# Recognizing a helix and loop on a Sphingomonas protein

A surface that mixes charged side chains, small nonpolar groups and exposed backbone poses a problem for a binder, which must cover the hydrocarbon without leaving polar groups stripped of water and unpaired. The Rho termination factor N-terminal domain-containing protein from Sphingomonas presents such a surface, approached here by a nanobody. All structures and binding effects described below are computed, not measured.

Target sequence: MKKIYLIGAAMVGTKLRYPSDGVIETSPEQADDLVKAGLARVDDLDSLKVDELRAIALAESVSVGPAVLKDDLIAAIRARRQNKA

Starting nanobody: QVQLVETGGGLVQAGGSLRLSCVASGGTLTLLQDGWFRQAPGKERDFVAGIFLDDGATYYQDSVKGRFTISRDNAKNTVYLQMNSLKPEDTAVYYCKALYQKSPGSRDYLDVWGRGTLVTVSS

A model of the two together, with the target as the first chain:
């Protein structure tokens, strides 16, 4: 299973899904198809280091507080991506 | 009612240097992070550099690493972008952004953007 987030509405399996649904887990093959189509991007946040996550937060204009835990930083990035839809 | 004002933009030859300044005024909110973004004609606004105030950590877009330096003078409420070895592809309107905490202990944040300053790098 692979984690993705949608850029726009897309069929994932048999269901129509939306960016507001947040992180979606699907087969690697379907994930690759959606990314190739420009409808999704890979969510690899759980595998990143705190320094990498802080850089993403700055680059994606994610509002985060001081002394944030890794899990809180990941949640903030995902929430920002979800709300941009 | 925090306001951000960028200065220091202008025309410079390739290989030259500029220093941008962004002065914050009109507020007492706790600053959490500063950033510089840029927008080239016909393109979306892109991240350039950022700094977290809690530990002073800085981050840069790959294309500017080693050439640009973000820094901050807390006493003057000013964030700087030192741009060295400028290239024509650095031509853009440069915007500063600041993230403030509206209330202690809450996740109620305020993003403030500056008006932008034009940087033109000629060959």
């Amino acid at each position: 299973m692979k984690k993705i987030y949608l850029i726009g509405a897309a069929m994932v399996g048999t269901k129509l899904r939306y960016p507001s649904d947040g992180v979606i887990e699907t087969s690697p093959e379907q994930a690759d198809d959606l990314v190739k189509a420009g409808l999704a991007r890979v969510d690899d946040l759980d595998s990143l280091k705190v320094d990498e996550l802080r850089a993403i937060a700055l680059a994606e204009s994610v509002s985060v507080g001081p002394a944030v835990l890794k899990d809180d930083l990941i949640a903030a990035i995902r929430a920002r991506r979800q709300n941009k839809a | 009612q925090v306001q951000l004002v960028e200065t220091g933009g202008g025309l410079v030859q390739a290989g030259g240097s500029l220093r941008l300044s962004c002065v914050a005024s009109g507020g007492t909110l706790t600053l959490l992070q500063d950033g510089w973004f840029r927008q080239a004609p016909g393109k979306e606004r892109d991240f350039v550099a950022g700094i977290f105030l809690d530990d002073g950590a800085t981050y840069y877009q790959d294309s500017v690493k080693g050439r640009f330096t973000i820094s901050r003078d807390n006493a003057k409420n000013t964030v700087y972008l030192q741009m060295n070895s400028l290239k024509p592809e650095d031509t853009a309107v440069y915007y500063c952004k600041a993230l403030y905490q509206k209330s202690p202990g809450s996740r109620d944040y305020l993003d403030v953007w500056g008006r932008g300053t034009l940087v033109t790098v000629s060959s």

Numbering is sequential along each chain and follows no antibody scheme. Initially, the nanobody's Gln33, Phe47, Phe52 and Tyr59 surround Leu58 on a target helix, while its Asp54 and Asp55 pair with target Arg54. In CDR3, Leu99 and Tyr109 meet the adjoining target loop, and Arg107 pairs with target Asp72.

## 1. G50T/F52A

The CDR2 mutant G50T/F52A is predicted to destabilize the complex greatly. Binder Phe52 originally lies against target Arg54, Leu58 and Val64, while Gly50 only grazes that leucine. The mutant has no reliable docking geometry. Losing the ring or crowding position 50 could be responsible, and neither substitution is kept.

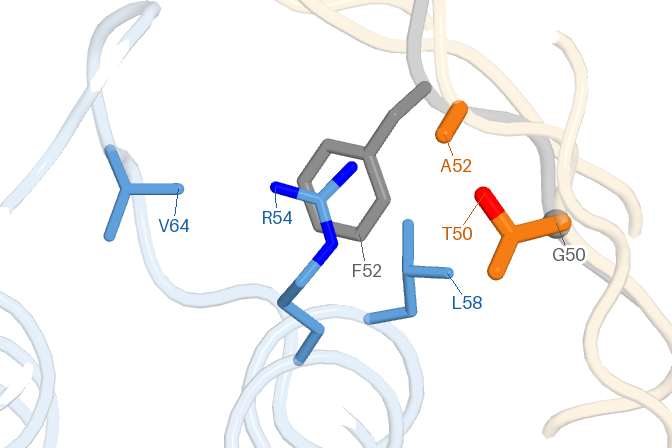
G50T/F52A overlaid on the earlier pose, with old side chains gray, new ones orange, and target Arg54, Leu58 and Val64 blue. In every panel, a dashed line is a polar contact in that particular model; only those that persist from model to model count as bonds in the text.

## 2. F52D

With F52D, the modelled interface deteriorates, and the starting design stands. The mutant cannot be placed with confidence, but a short carboxylate is plausibly a poor replacement for a ring covering target Leu58 and Val64, even with Arg54 nearby.

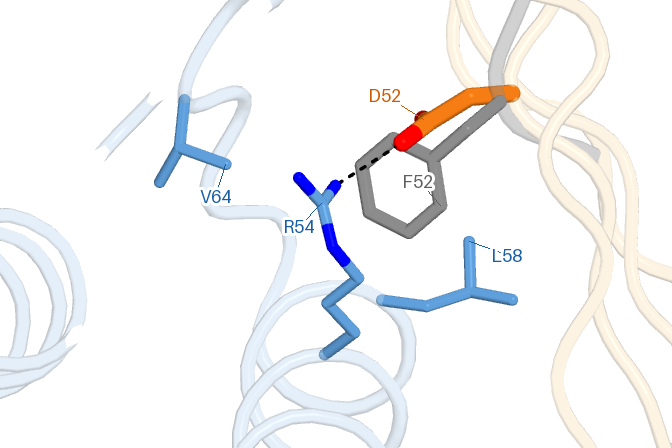
F52D beside target Arg54, Leu58 and Val64.

## 3. F52Y/L99H

F52Y/L99H is predicted to be helpful and becomes the best design so far. Binder Tyr52 keeps the ring against target Arg54 and Leu58, loses contact with Val64, and adds a hydrogen bond to the Arg54 backbone. In CDR3, His99 touches target Ser63 as leucine did and also hydrogen-bonds to the Val64 backbone. Both substitutions offer partners to main-chain groups, so either could account for the gain.

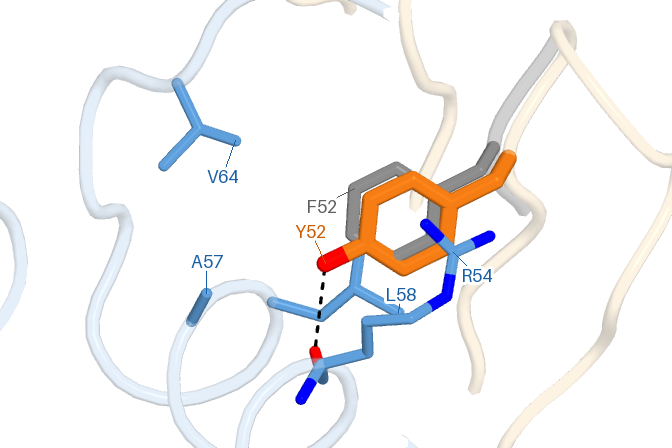
F52Y among target Arg54, Ala57, Leu58 and Val64.

## 4. D54E/A57Y

In CDR2, D54E/A57Y is predicted to be very harmful and is dropped. Beforehand, binder Asp54 pairs with target Arg54 and hydrogen-bonds to the Ala67 backbone, while binder Ala57 just brushes the arginine. No dependable pose remains to show whether the longer acid or the bulky ring is at fault.

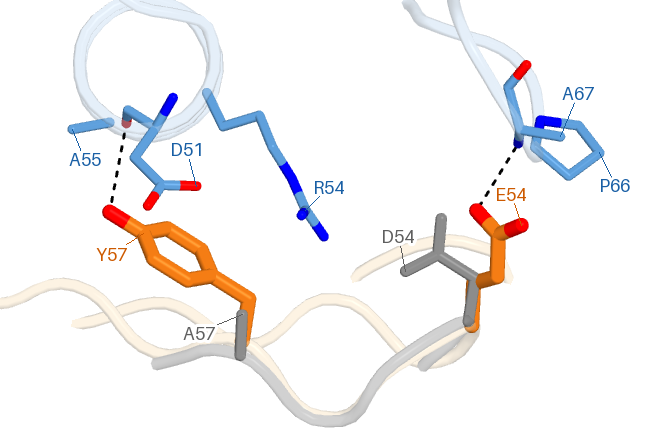
D54E/A57Y with target Asp51, Arg54, Ala55, Pro66 and Ala67.

## 5. Q33Y/G50W

Q33Y/G50W makes the modelled interface deteriorate sharply and is discarded. Gln33 of CDR1 normally rests against target Leu58, which binder Gly50 scarcely reaches. Adding large rings at both positions may overfill the space around the leucine, although the mutant's placement is uncertain.

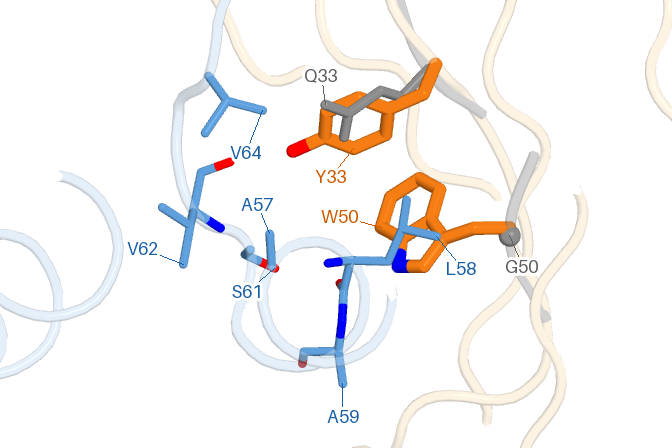
Q33Y/G50W overlaid on the earlier pose, with target Ala57, Leu58, Ala59, Ser61, Val62 and Val64.

## 6. D54E

Alone, D54E is predicted to be harmless, with no gain to carry forward. Binder Glu54 loses the salt bridge to target Arg54 but keeps the backbone hydrogen bond to Ala67 and settles against that residue. This bridge therefore seems replaceable, and the damage in mutant 4 probably stems from A57Y, alone or in combination.

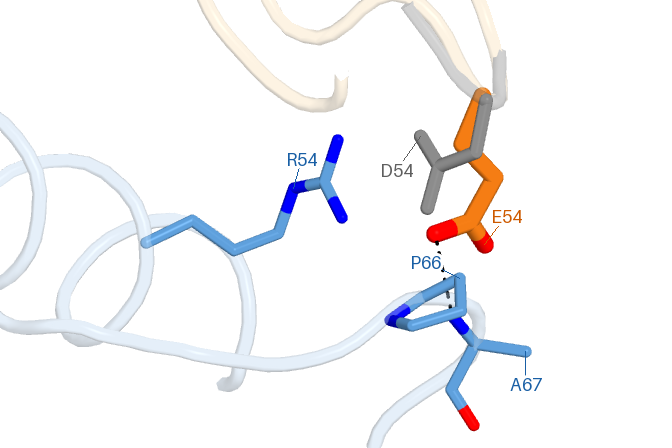
D54E near target Arg54, Pro66 and Ala67.

## 7. Y52Q

Y52Q is predicted to destabilize the complex severely, so binder Tyr52 stays. Glutamine can form hydrogen bonds but lacks the broad face that tyrosine lays against target Arg54 and Leu58. No convincing pose emerges, suggesting that polarity alone is insufficient here.

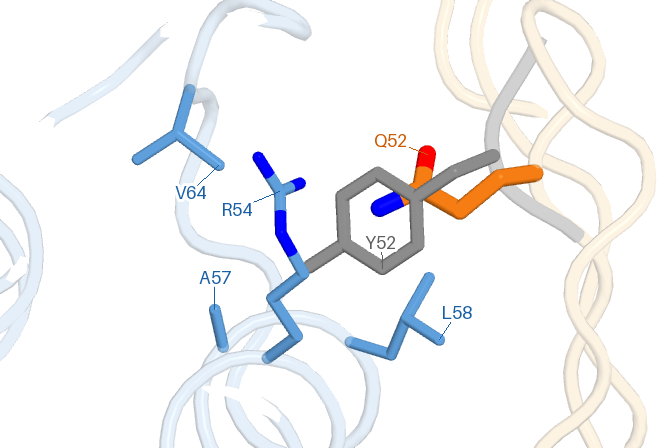
Y52Q beside target Arg54, Ala57, Leu58 and Val64.

## 8. Q33F/A57D

Q33F/A57D is predicted to be strongly harmful and is not adopted. It replaces the binder's amide beside target Leu58 with a ring, and its methyl group near target Arg54 with an acid. Both pairings look chemically reasonable, and without a trustworthy pose the contacts do not explain the loss.

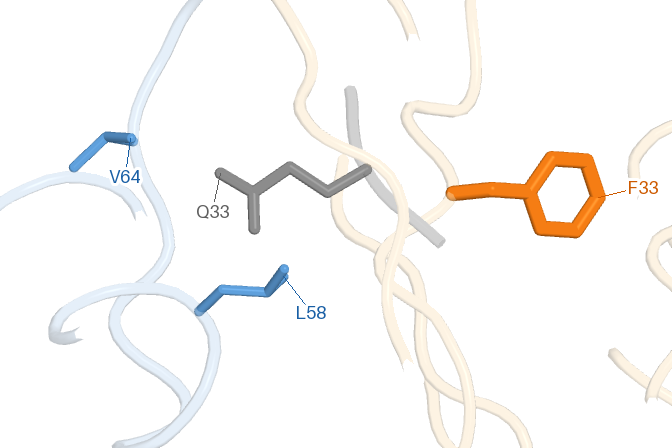
Q33F with target Leu58 and Val64.

## 9. Y59L

Under Y59L, the modelled interface deteriorates markedly, and tyrosine is retained. Tyr59 of CDR2 spans target Asp51, Arg54, Ala55 and Leu58 and hydrogen-bonds to the arginine. The mutant's orientation is unresolved, but leucine has no hydroxyl and probably cannot cover as much of the helix.

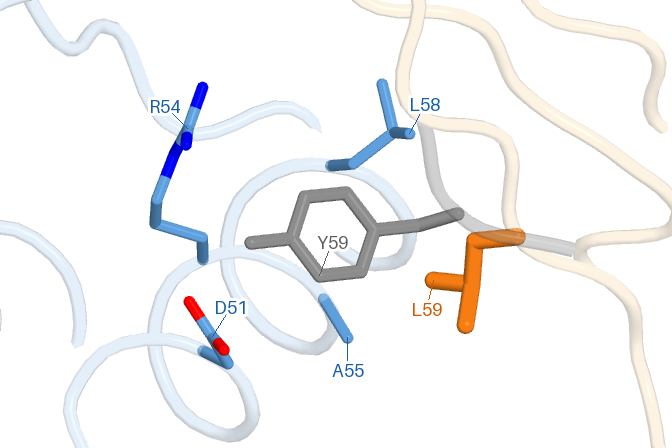
Y59L alongside target Asp51, Arg54, Ala55 and Leu58.

## 10. Y52E/D55Y

The pair Y52E/D55Y is predicted to destabilize the complex greatly and is set aside. It removes both the binder's Tyr52 ring and its Asp55 salt bridge from target Arg54, leaving no credible pose. CDR2 still carries an acid and a ring at these positions, but their places are apparently not interchangeable.

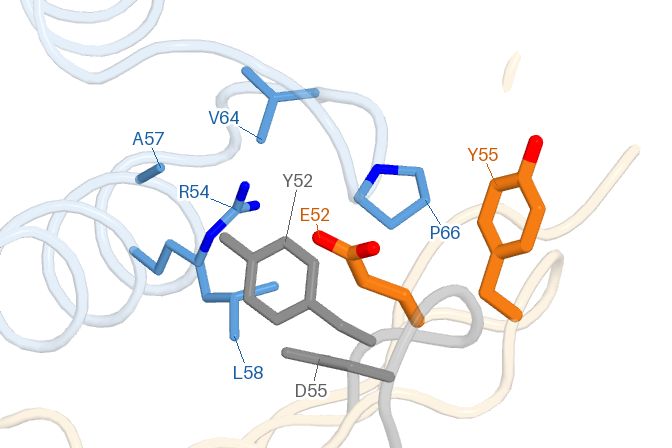
Y52E/D55Y with target Arg54, Ala57, Leu58, Val64 and Pro66.

## 11. Q33Y

Q33Y by itself is predicted to be neutral, and binder Gln33 stays. Tyrosine maintains contact with target Leu58, reaches Val64 and hydrogen-bonds to the Val62 backbone, yet these additions bring no net benefit. Its tolerance points to G50W, alone or combined with it, as the problem in mutant 5.

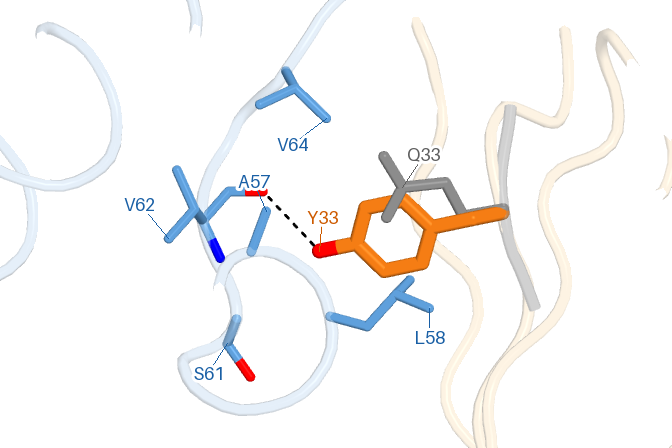
Q33Y among target Ala57, Leu58, Ser61, Val62 and Val64.

## 12. D55S

D55S is predicted to be very harmful and is rejected. Binder Asp55 forms a salt bridge with target Arg54, whereas serine finds no lasting partner. Binder Tyr59 also loses its hydrogen bond to that arginine. Comparison with mutant 6 suggests that the bridge from position 55 matters more than its neighbour's.

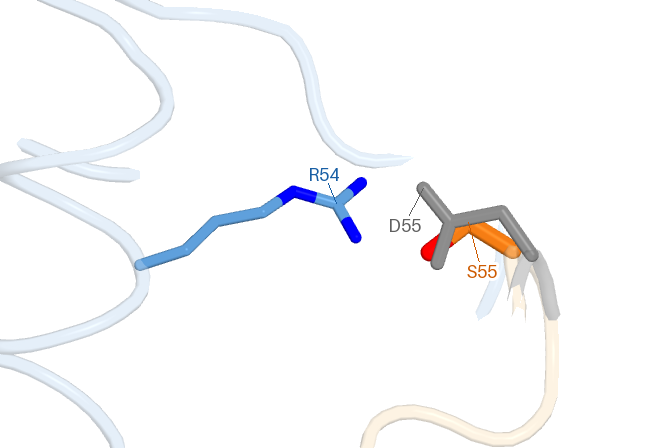
D55S near target Arg54.

## 13. Y52R

With Y52R, the modelled interface deteriorates severely, so tyrosine remains. The substitution puts a positive charge where the binder's ring meets target Arg54 and Leu58. Repulsion and lost aromatic contact are plausible causes, though no reliable pose confirms either.

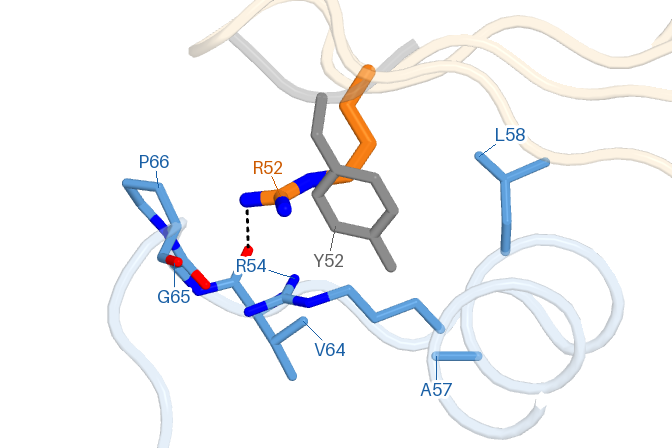
Y52R with target Arg54, Ala57, Leu58, Val64, Gly65 and Pro66.

## 14. I51V

I51V leaves the modelled interface essentially unchanged and is not carried forward. Both isoleucine and valine at this CDR2 position only skim target Leu58, so shortening the side chain presumably costs little.

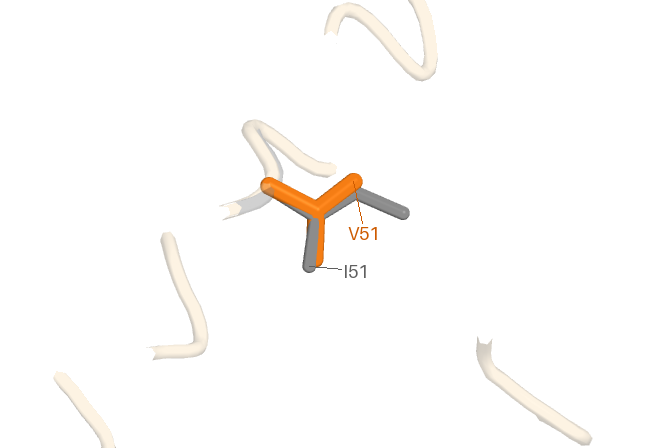
I51V, with no target residue close enough to be drawn.

## 15. D111E

The CDR3 substitution D111E is predicted to stabilize the complex and joins the best design so far. Binder Asp111 hardly reaches target Ser61, whereas glutamate, a methylene longer, hydrogen-bonds to Ser63 and forms a salt bridge with Arg80. That added reach probably explains the gain.

Elsewhere, binder Gln33 gains hydrogen bonds to the target backbone at Val62 and Val64. Against this, binder Tyr59 loses its hydrogen bond to target Arg54, binder Tyr109 leaves target Val64, and binder Lys97 comes close to the like charge of target Arg80.

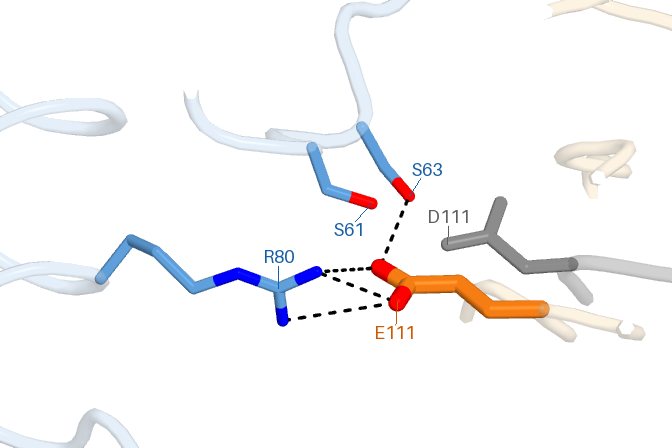
D111E beside target Ser61, Ser63 and Arg80.

## 16. I51K/K97S

With I51K/K97S, the modelled interface improves, and both substitutions are kept. Binder Lys97 touches and hydrogen-bonds to target Ser61 but sits near Arg80, while Ser97 makes no persistent contact. Binder Glu111 shifts its hydrogen bond from target Ser63 to Ser61, and binder Lys51, like isoleucine, only grazes target Leu58. Relief of charge repulsion is a reasonable explanation, but neither substitution is tested alone.

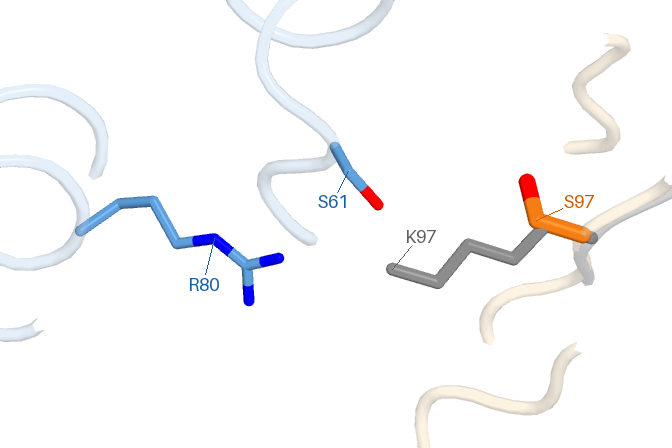
K97S near target Ser61 and Arg80.

## 17. L32I/G50N

L32I/G50N is predicted to destabilize the complex greatly and is discarded. Leu32 of CDR1 lightly touches target Val64 and Pro66, and binder Gly50 is equally marginal at target Leu58, yet the mutant has no well-defined pose. Every mutant replacing Gly50 fares badly, hinting at a need for space or backbone flexibility, although L32I may contribute.

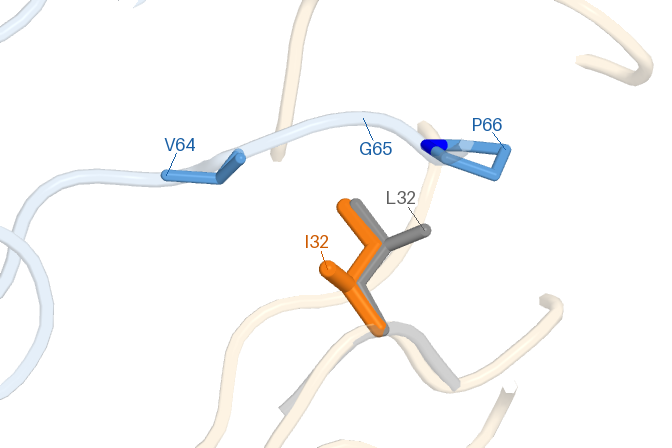
L32I overlaid on the earlier pose, with target Val64, Gly65 and Pro66.

## What the target wants from a binder

The best design overall carries I51K/F52Y/K97S/L99H/D111E. Its interface is modelled with confidence and is predicted to be far better than the starting one.

Final nanobody: QVQLVETGGGLVQAGGSLRLSCVASGGTLTLLQDGWFRQAPGKERDFVAGKYLDDGATYYQDSVKGRFTISRDNAKNTVYLQMNSLKPEDTAVYYCSAHYQKSPGSRDYLEVWGRGTLVTVSS

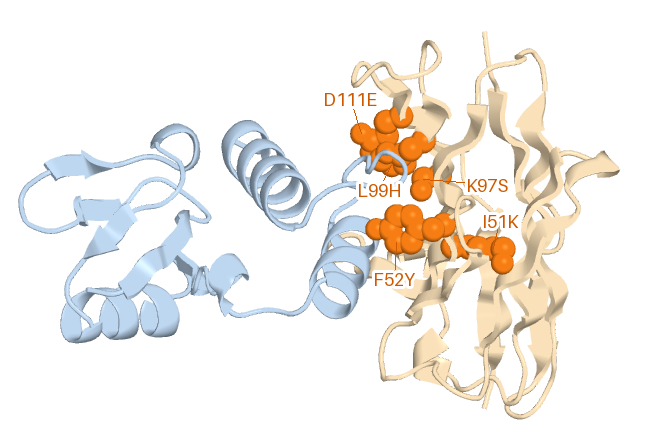
The final complex, with the target pale blue, the binder pale orange, and side chains that differ from the start as orange spheres.

At the target helix, the predictions favor aromatic cover over Arg54 and Leu58, supplied by binder Tyr52 and Tyr59, together with an acid at binder position 55 to pair with the arginine. Framework Phe37 and Phe47 extend that cover to target Ala59, though neither is varied. Binder position 54 accepts either acid, and position 33 accepts glutamine or tyrosine.

Along the target loop from Ser61 to Val64, the favored design offers hydrogen-bonding partners through Gln33, His99 and Glu111, the last long enough to reach target Arg80.

The predictions argue against nonaromatic residues at binder positions 52 and 59 and against removing the charge at 55. More tentatively, because the evidence comes from paired substitutions, they favor keeping the binder's Gly50 and Ala57 small and avoiding a positive charge near target Arg80.